# Mutations at the interface of a minibinder and a Streptomyces repressor-like protein

A binder at this site has to cover a patch of aliphatic side chains on neighboring helices while accommodating the aspartates, arginines and amides around it. The target is a Tetracyclin repressor-like C-terminal domain-containing protein from Streptomyces, and the binder is a 63-residue minibinder that meets it with two helices.

Target sequence: MATNWLKSLRDGISQPAIRTAVLAVTAQADHDPDSAQALVRIGQDRHASLNTLLEPSGVEIDDTEFTLLHGPVLARLFLDRGQVTDGFIDATVAQWLTTLDSSQRPGARRGR

Starting binder sequence: MTEAQFKTLELNYKGMKKAFEKWDKILDEKGDNSEEERLFLGNLAAFYKAVEYVAERQKAKRQ

Predicted structure:
């Protein structure tokens, strides 16, 4: 379920040691290829995790859809520096689901 | 990265690993973990392993 996945991401990044390390790696990524690769690895792992969770529903999320799901959480945590409440997460997922339906994605349905 | 950045990264990696081990133990002892709790551990593992990757490569460059 996308809601539980997004809550888990919020909670993981909110751990102080995780937050500090992610910020450091992100700041260094422009000038350190290893740091950039670590961010690629995180993104690929988290994207695969979401698709595995959604597999029973016959849904596979592309890169844009993946970013649309977690982008609001990252923006609030790192840019706005505000609280990511359960209510914010629920609203984010609800809006995200609406954008998926509106996209009219060709071949989005698996198992037809 | 600089030597100072590398030392900071190693401290961050160690902290991330400790956070994972702490929560892994807490949830194992609690038992009957929810989907959210299992996904949470997965996040901690993914993040600390990615930083471990950087730390190991940077250490190899310094010999």
């Amino acid at each position: 379920m996308a809601t539980n996945w997004l809550k888990s991401l919020r909670d993981g990044i909110s751990q102080p040691a995780i937050r500090t390390a992610v910020l450091a790696v992100t700041a260094q990524a422009d000038h350190d290829p290893d740091s950039a690769q670590a961010l690629v690895r995180i993104g690929q792992d988290r994207h695969a995790s979401l698709n595995t969770l959604l597999e029973p529903s016959g849904v596979e999320i592309d890169d844009t859809e993946f970013t649309l799901l977690h982008g609001p959480v990252l923006a609030r945590l790192f840019l706005d520096r505000g609280q990511v409440t359960d209510g914010f997460i629920d609203a984010t997922v609800a809006q995200w689901l609406t954008t998926l339906d509106s996209s009219q994605r060709p071949g989005a349905r698996r198992g037809r | 990265m600089t030597e100072a950045q590398f030392k900071t990264l190693e401290l961050n990696y160690k902290g991330m690993k400790k956070a994972f081990e702490k929560w892994d133990k807490i949830l194992d002892e609690k038992g009957d973990n929810s989907e959210e709790e299992r996904l949470f551990l997965g996040n901690l593992a993914a993040f600390y392993k990615a930083v471990e990757y950087v730390a190991e490569r940077q250490k190899a460059k310094r010999q």

All structures and effects described here come from computational prediction, not from measurement. Each variant is made from and compared with the reference, the best design up to that point. Target residues are labeled as such, and all others belong to the binder.

## L39H

In the starting design, L39 of helix 2 rests against target N4 and W5. With histidine there, predicted affinity falls. H39 leaves both partners for target L53, and E35 loses its hydrogen bond to target N4. A polar ring probably covers the tryptophan less well than leucine does.

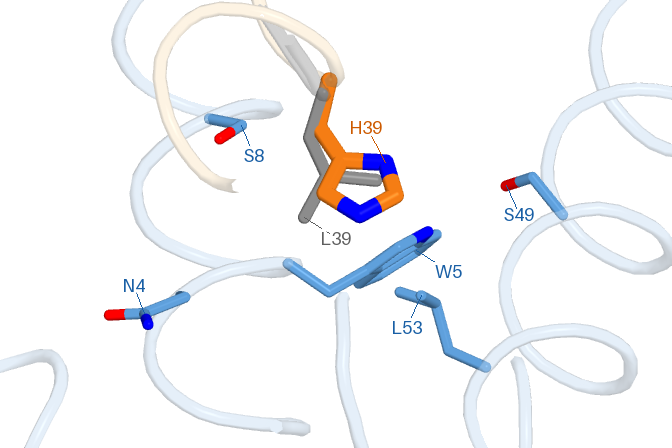
L39H near target N4, W5 and L53, with the old side chain in gray, the new one in orange and target residues in blue. These views use one predicted model apiece and draw its polar contacts as dashes; a bond that most other predictions lack is treated as absent in the text.

## E36P + L44K

On helix 2, E36 touches target K7, makes a backbone hydrogen bond with target S8 and lies near the like charge of target D11, while L44 covers target G12 and I18. The variant ranks far lower. P36 has no stable contact, and K44 keeps only target I18. Charge beside a nonpolar patch and the loss of the glutamate's contacts are both plausible causes.

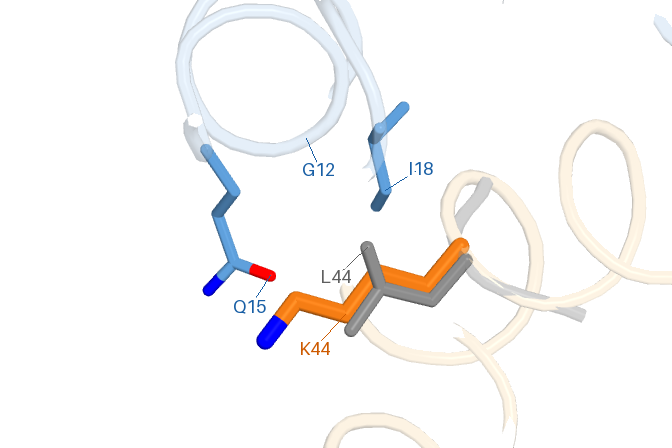
L44K with target G12, Q15 and I18.

## V51F + Q58I

Farther along helix 2, V51 grazes target A21 and V25, and Q58 hydrogen-bonds to target D32 and D34. The pair is computed to be strongly unfavorable. F51 presses against target A21, V25 and I42, whereas I58 only brushes target D34. The lost hydrogen bonds may outweigh the added packing, or the ring itself may crowd the interface.

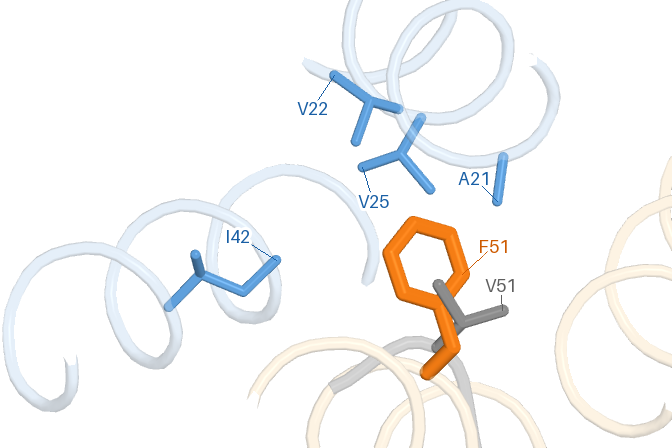
V51F among target A21, V22, V25 and I42.

## Y53W + K61H

Y53 lies along target Q37 and R41, and K61, near the end of helix 2, forms a salt bridge with target D34. Predicted affinity is essentially unchanged, and the reference stays. W53 keeps both partners and adds target D34, while H61 gives up the bridge. Either both mutations are tolerated or their effects offset each other.

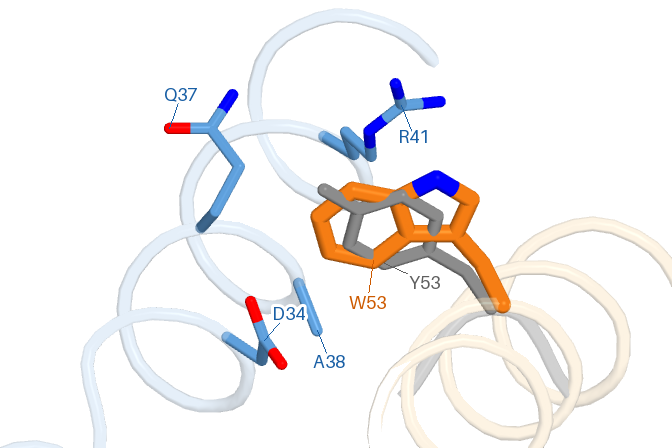
Y53W beside target D34, Q37 and R41.

## M16F + E35Y

M16 on helix 1 contacts target A17, I18 and A21, and E35 on helix 2 hydrogen-bonds to target N4. The variant scores far below the reference. F16 loses target A17, Y35 trades the hydrogen bond for packing against target N4 and L53, and F47 separates from target I18. One or both new rings may shift how the binder sits.

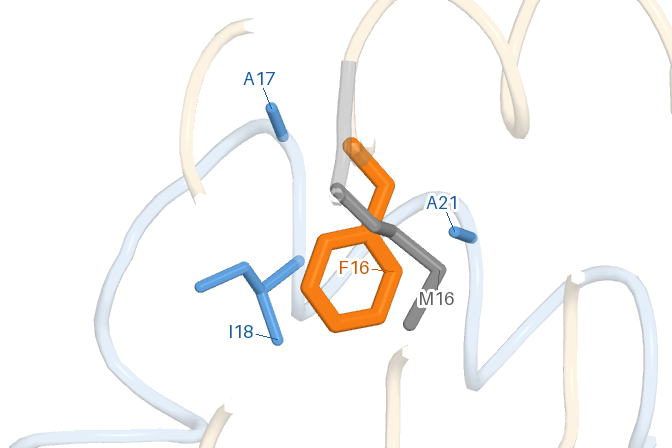
M16F facing target A17, I18 and A21.

## L39N

Asparagine replaces the leucine that covers target N4 and W5. This is expected to hurt severely, and the binder can no longer be placed reliably on the target. Together with L39H, the result suggests that this position needs a nonpolar surface, since a polar side chain of similar size does not substitute.

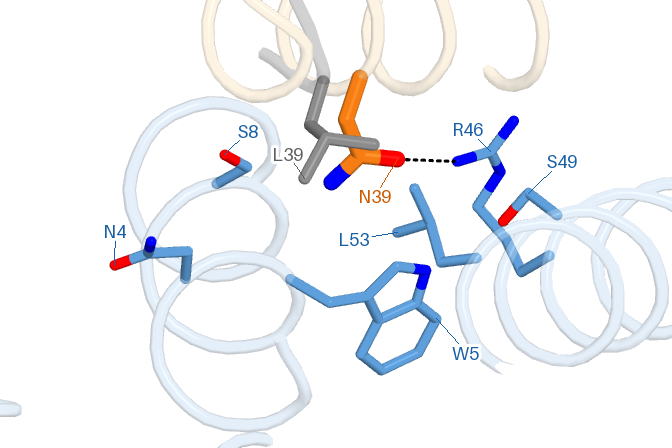
L39N with target N4, W5, S8 and L53.

## A50P

A50, in the middle of helix 2, touches target I42. Predicted affinity falls steeply with proline. P50 reaches target A38 and R41 as well as I42, but G42 loses its backbone hydrogen bond with target R46. Proline lacks the amide hydrogen that a helix relies on, so distortion probably outweighs the extra contact.

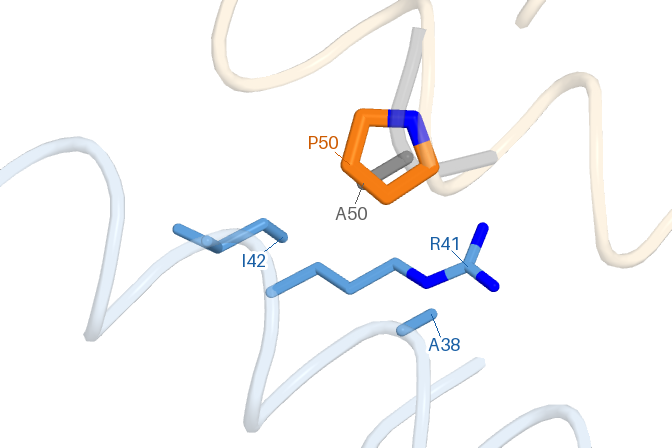
A50P opposite target A38, R41 and I42.

## Y53R

Arginine replaces the tyrosine lying against target Q37 and R41. The variant ranks far lower. R53 loses target Q37 and sets its positive charge beside target R41. Repulsion and the loss of a flat packing surface probably both contribute.

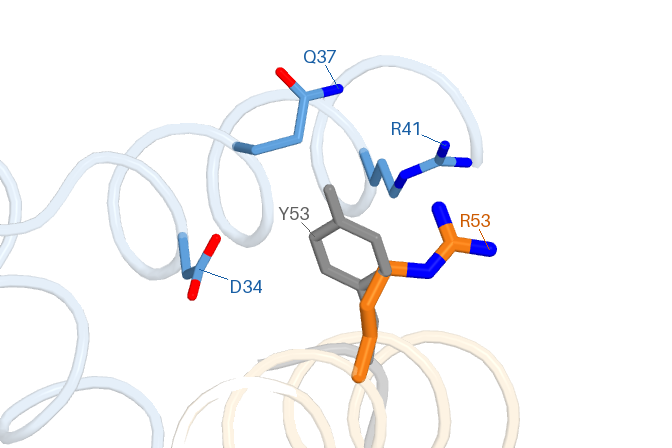
Y53R near target D34, Q37 and R41.

## L44I + A50M

L44 contacts target G12 and I18, while the short A50 reaches only target I42. Predicted affinity rises, and the variant becomes the reference. I44 sits against target Q15 and I18, and M50 spans target V25, A38 and I42, although G42 and N43 each lose a hydrogen bond. Methionine plausibly fills nonpolar space that alanine leaves open, but neither mutation is tested alone.

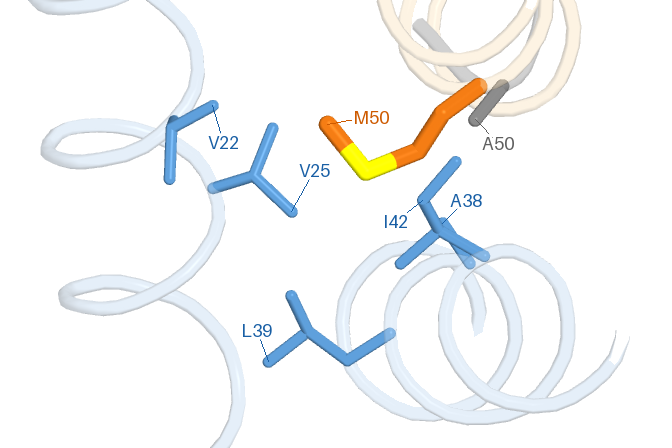
A50M among target V22, V25, A38 and I42.

## W23L + Y53D

In the new reference, W23 on helix 1 hydrogen-bonds to target Q15, and Y53 covers target Q37, A38 and R41. The combination is computed to be highly unfavorable. L23 makes no lasting contact, and D53 exchanges the ring's packing for a salt bridge with target R41. That charge pair apparently cannot repay the combined loss of the aromatic side chains.

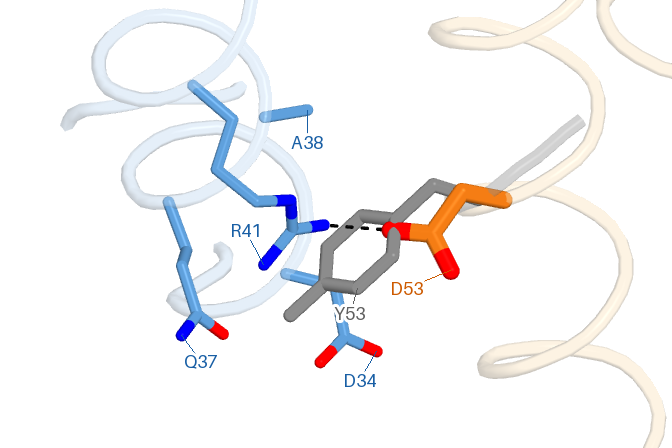
Y53D with target Q37, A38 and R41.

## M50F

Phenylalanine replaces the methionine between target V25, A38 and I42. The variant scores well below the reference, a large drop. F50 adds target V22 and L39, but binder L39 loses target W5 and F40 loses target Q15. The rigid ring may wedge helix 2 out of position where methionine can bend to fit.

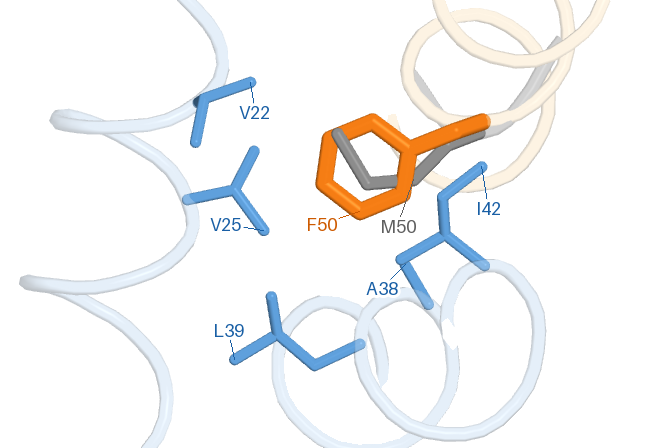
M50F surrounded by target V22, V25, A38, L39 and I42.

## E35P

E35, near the start of helix 2, hydrogen-bonds to target N4 and in this reference also touches target L53. Proline is expected to hurt. P35 holds neither contact, although E36 picks up a hydrogen bond to target N4. The penalty is milder than for A50P, perhaps because a helix accepts proline more readily in its first turn.

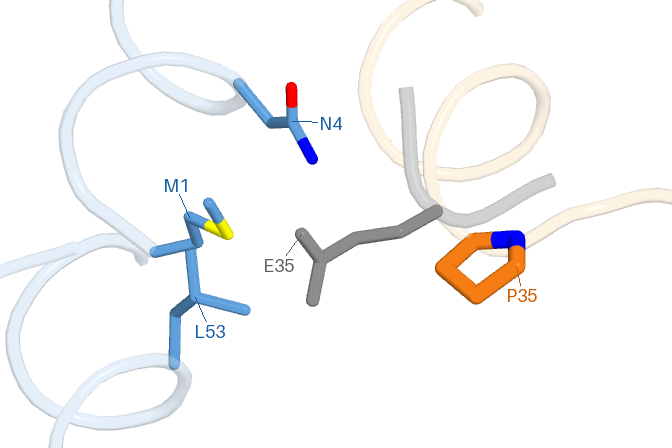
E35P near target M1, N4 and L53.

## Q5K

Q5, early in helix 1, leans on target Q28. The lysine variant ranks about level with the reference and is not kept. K5 only skims target Q28, which suggests that this peripheral contact contributes little.

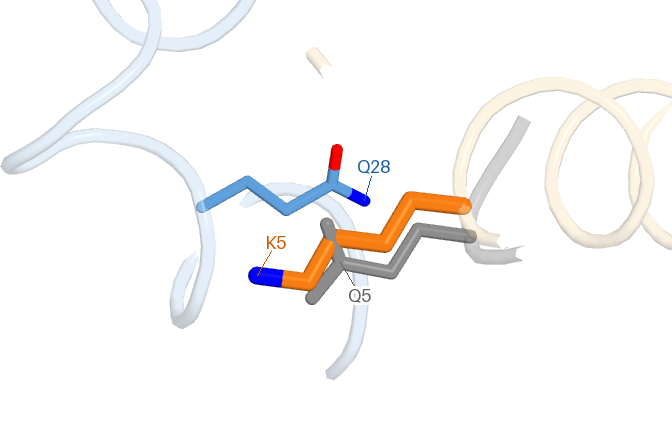
Q5K beside target Q28.

## A46V

A46 on helix 2 sits against target R46. With valine, predicted affinity falls sharply. V46 meets target I42 and D45 instead, and binder L39 loses target W5. The helices probably approach too closely here for a branched side chain, and valine's weaker helix preference may add to the cost.

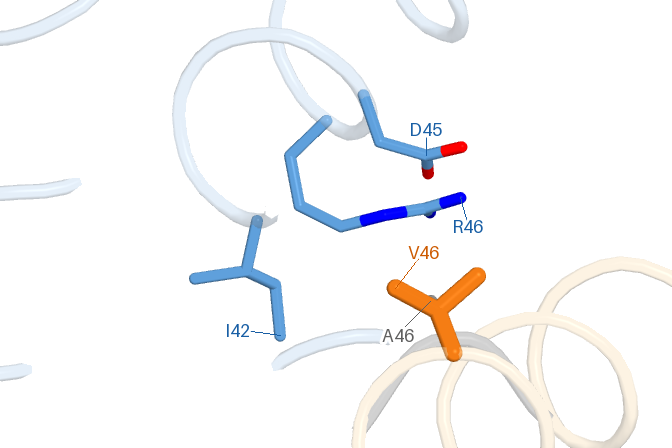
A46V opposite target I42, D45 and R46.

## N43D + V51Y

N43 on helix 2 contacts target L9 and hydrogen-bonds to target R46, while V51 lies just within reach of target A21 and V25. The variant ranks far lower. D43 gains a salt bridge with target R46 and hydrogen bonds to target S8 and L9, and Y51 bonds to the backbone of target A21. These gains do not explain the result. Burying a carboxylate may be costly, as may a ring at position 51, which would also fit V51F + Q58I.

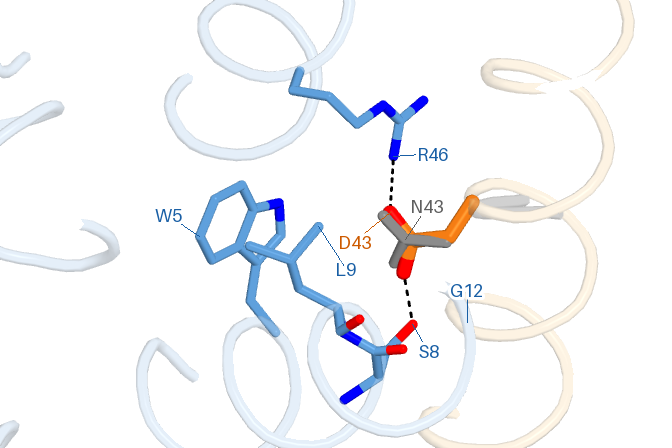
N43D with target S8, L9 and R46.

## M16I

M16 extends from helix 1 across target A17, I18 and A21. Isoleucine is computed to be favorable and joins the reference. I16 touches only target I18, so added contact is not the explanation. A compact, less flexible side chain may simply be cheaper to hold against this surface.

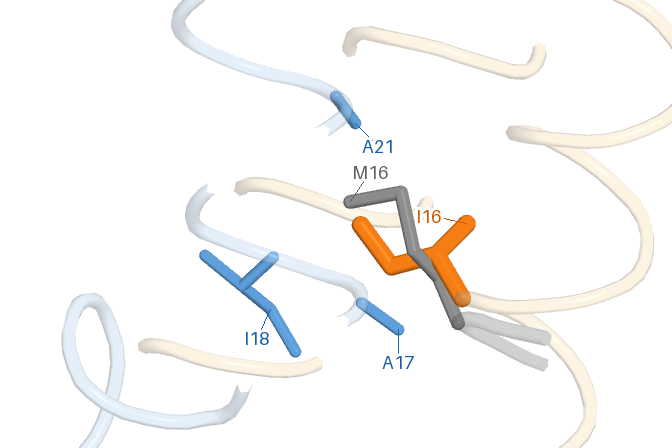
M16I next to target A17, I18 and A21.

## N43H

In this reference, N43 hydrogen-bonds to target S8 and R46 and lies against target L9. The histidine variant scores above it and is carried forward. H43 keeps those hydrogen-bond partners, adds the backbone of target W5 and L9, and nestles against target W5, S8 and L9. Imidazole seems to suit this partly polar pocket by combining packing with hydrogen bonding, without needing to carry a charge.

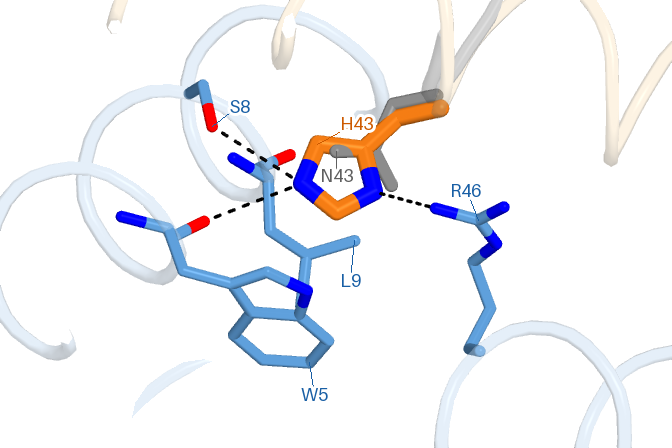
N43H among target W5, S8, L9 and R46.

## K49R

K49 on helix 2 makes only marginal contact with target D45. Arginine leaves predicted affinity about the same and is not retained. R49 forms a salt bridge with target D45 but also approaches target R46, so attraction and repulsion may cancel.

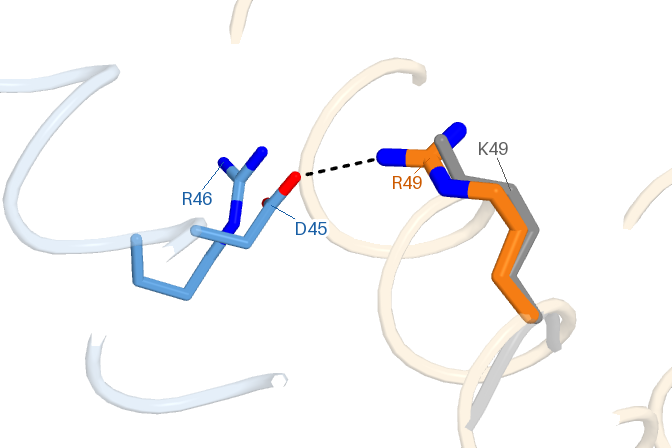
K49R beside target D45 and R46.

## I16E + M50Y

I16 rests on target I18, and M50 now contacts target V22, V25, A38 and I42. The pair is expected to hurt greatly. No dependable arrangement of the complex emerges, so new contacts cannot be assigned. A charge against the target's isoleucine is probably costly, and tyrosine may crowd position 50 as phenylalanine appears to, but the effects are not separated.

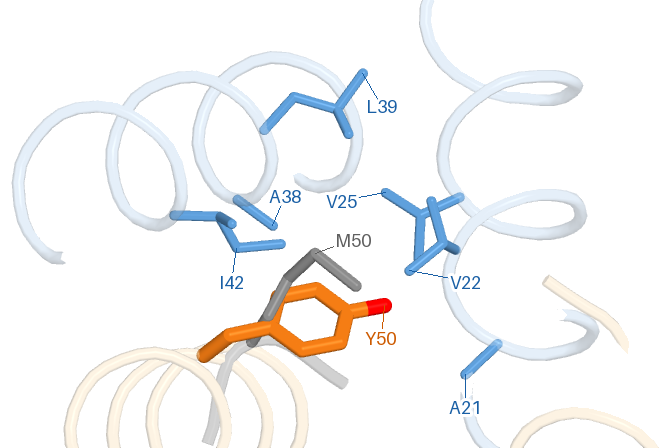
M50Y with target V22, V25, A38 and I42.

## M16I + N43H + L44I + A50M

The best design of the series carries these four mutations. It ranks far higher than the start, and its interface is predicted with confidence.

Final binder sequence: MTEAQFKTLELNYKGIKKAFEKWDKILDEKGDNSEEERLFLGHIAAFYKMVEYVAERQKAKRQ

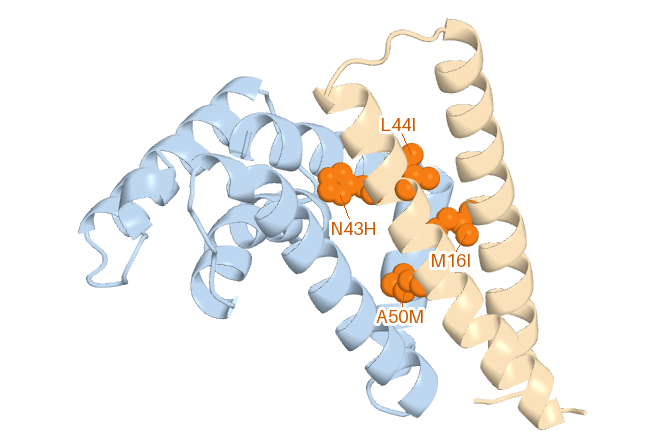
The final complex, with the target in pale blue, the binder in pale orange and the side chains that differ from the start as orange spheres.

## What the predictions favor at this site

Helix 2 carries most of the modelled interface. At its center, F47, which is never varied, covers target L9, I13, I18, V22 and I42. Around it, the predictions favor leucine at 39, histidine at 43 and a small alanine at 46, along with the pairing of isoleucine at 44 and a flexible methionine at 50. On helix 1, they favor a compact aliphatic side chain at 16, facing target I18.

At the rim, position 53 appears to need an aromatic ring against target Q37 and R41. E35 hydrogen-bonds to target N4 and W23 to target Q15, while R57, Q58 and K61 engage target D34. Lysine at 5 and arginine at 49 make little predicted difference.

The predictions disfavor polar residues at 39, valine at 46, phenylalanine at 50, arginine at 53 and proline at 35 or 50. Rings at 51 and charges at 16, 43 or 44 are also suspect, as is aspartate at 53, although these occur only in paired mutations. Several low-ranking variants gain local contacts, so the favored side chain appears to be one that fits the available space and leaves the rest of helix 2 seated.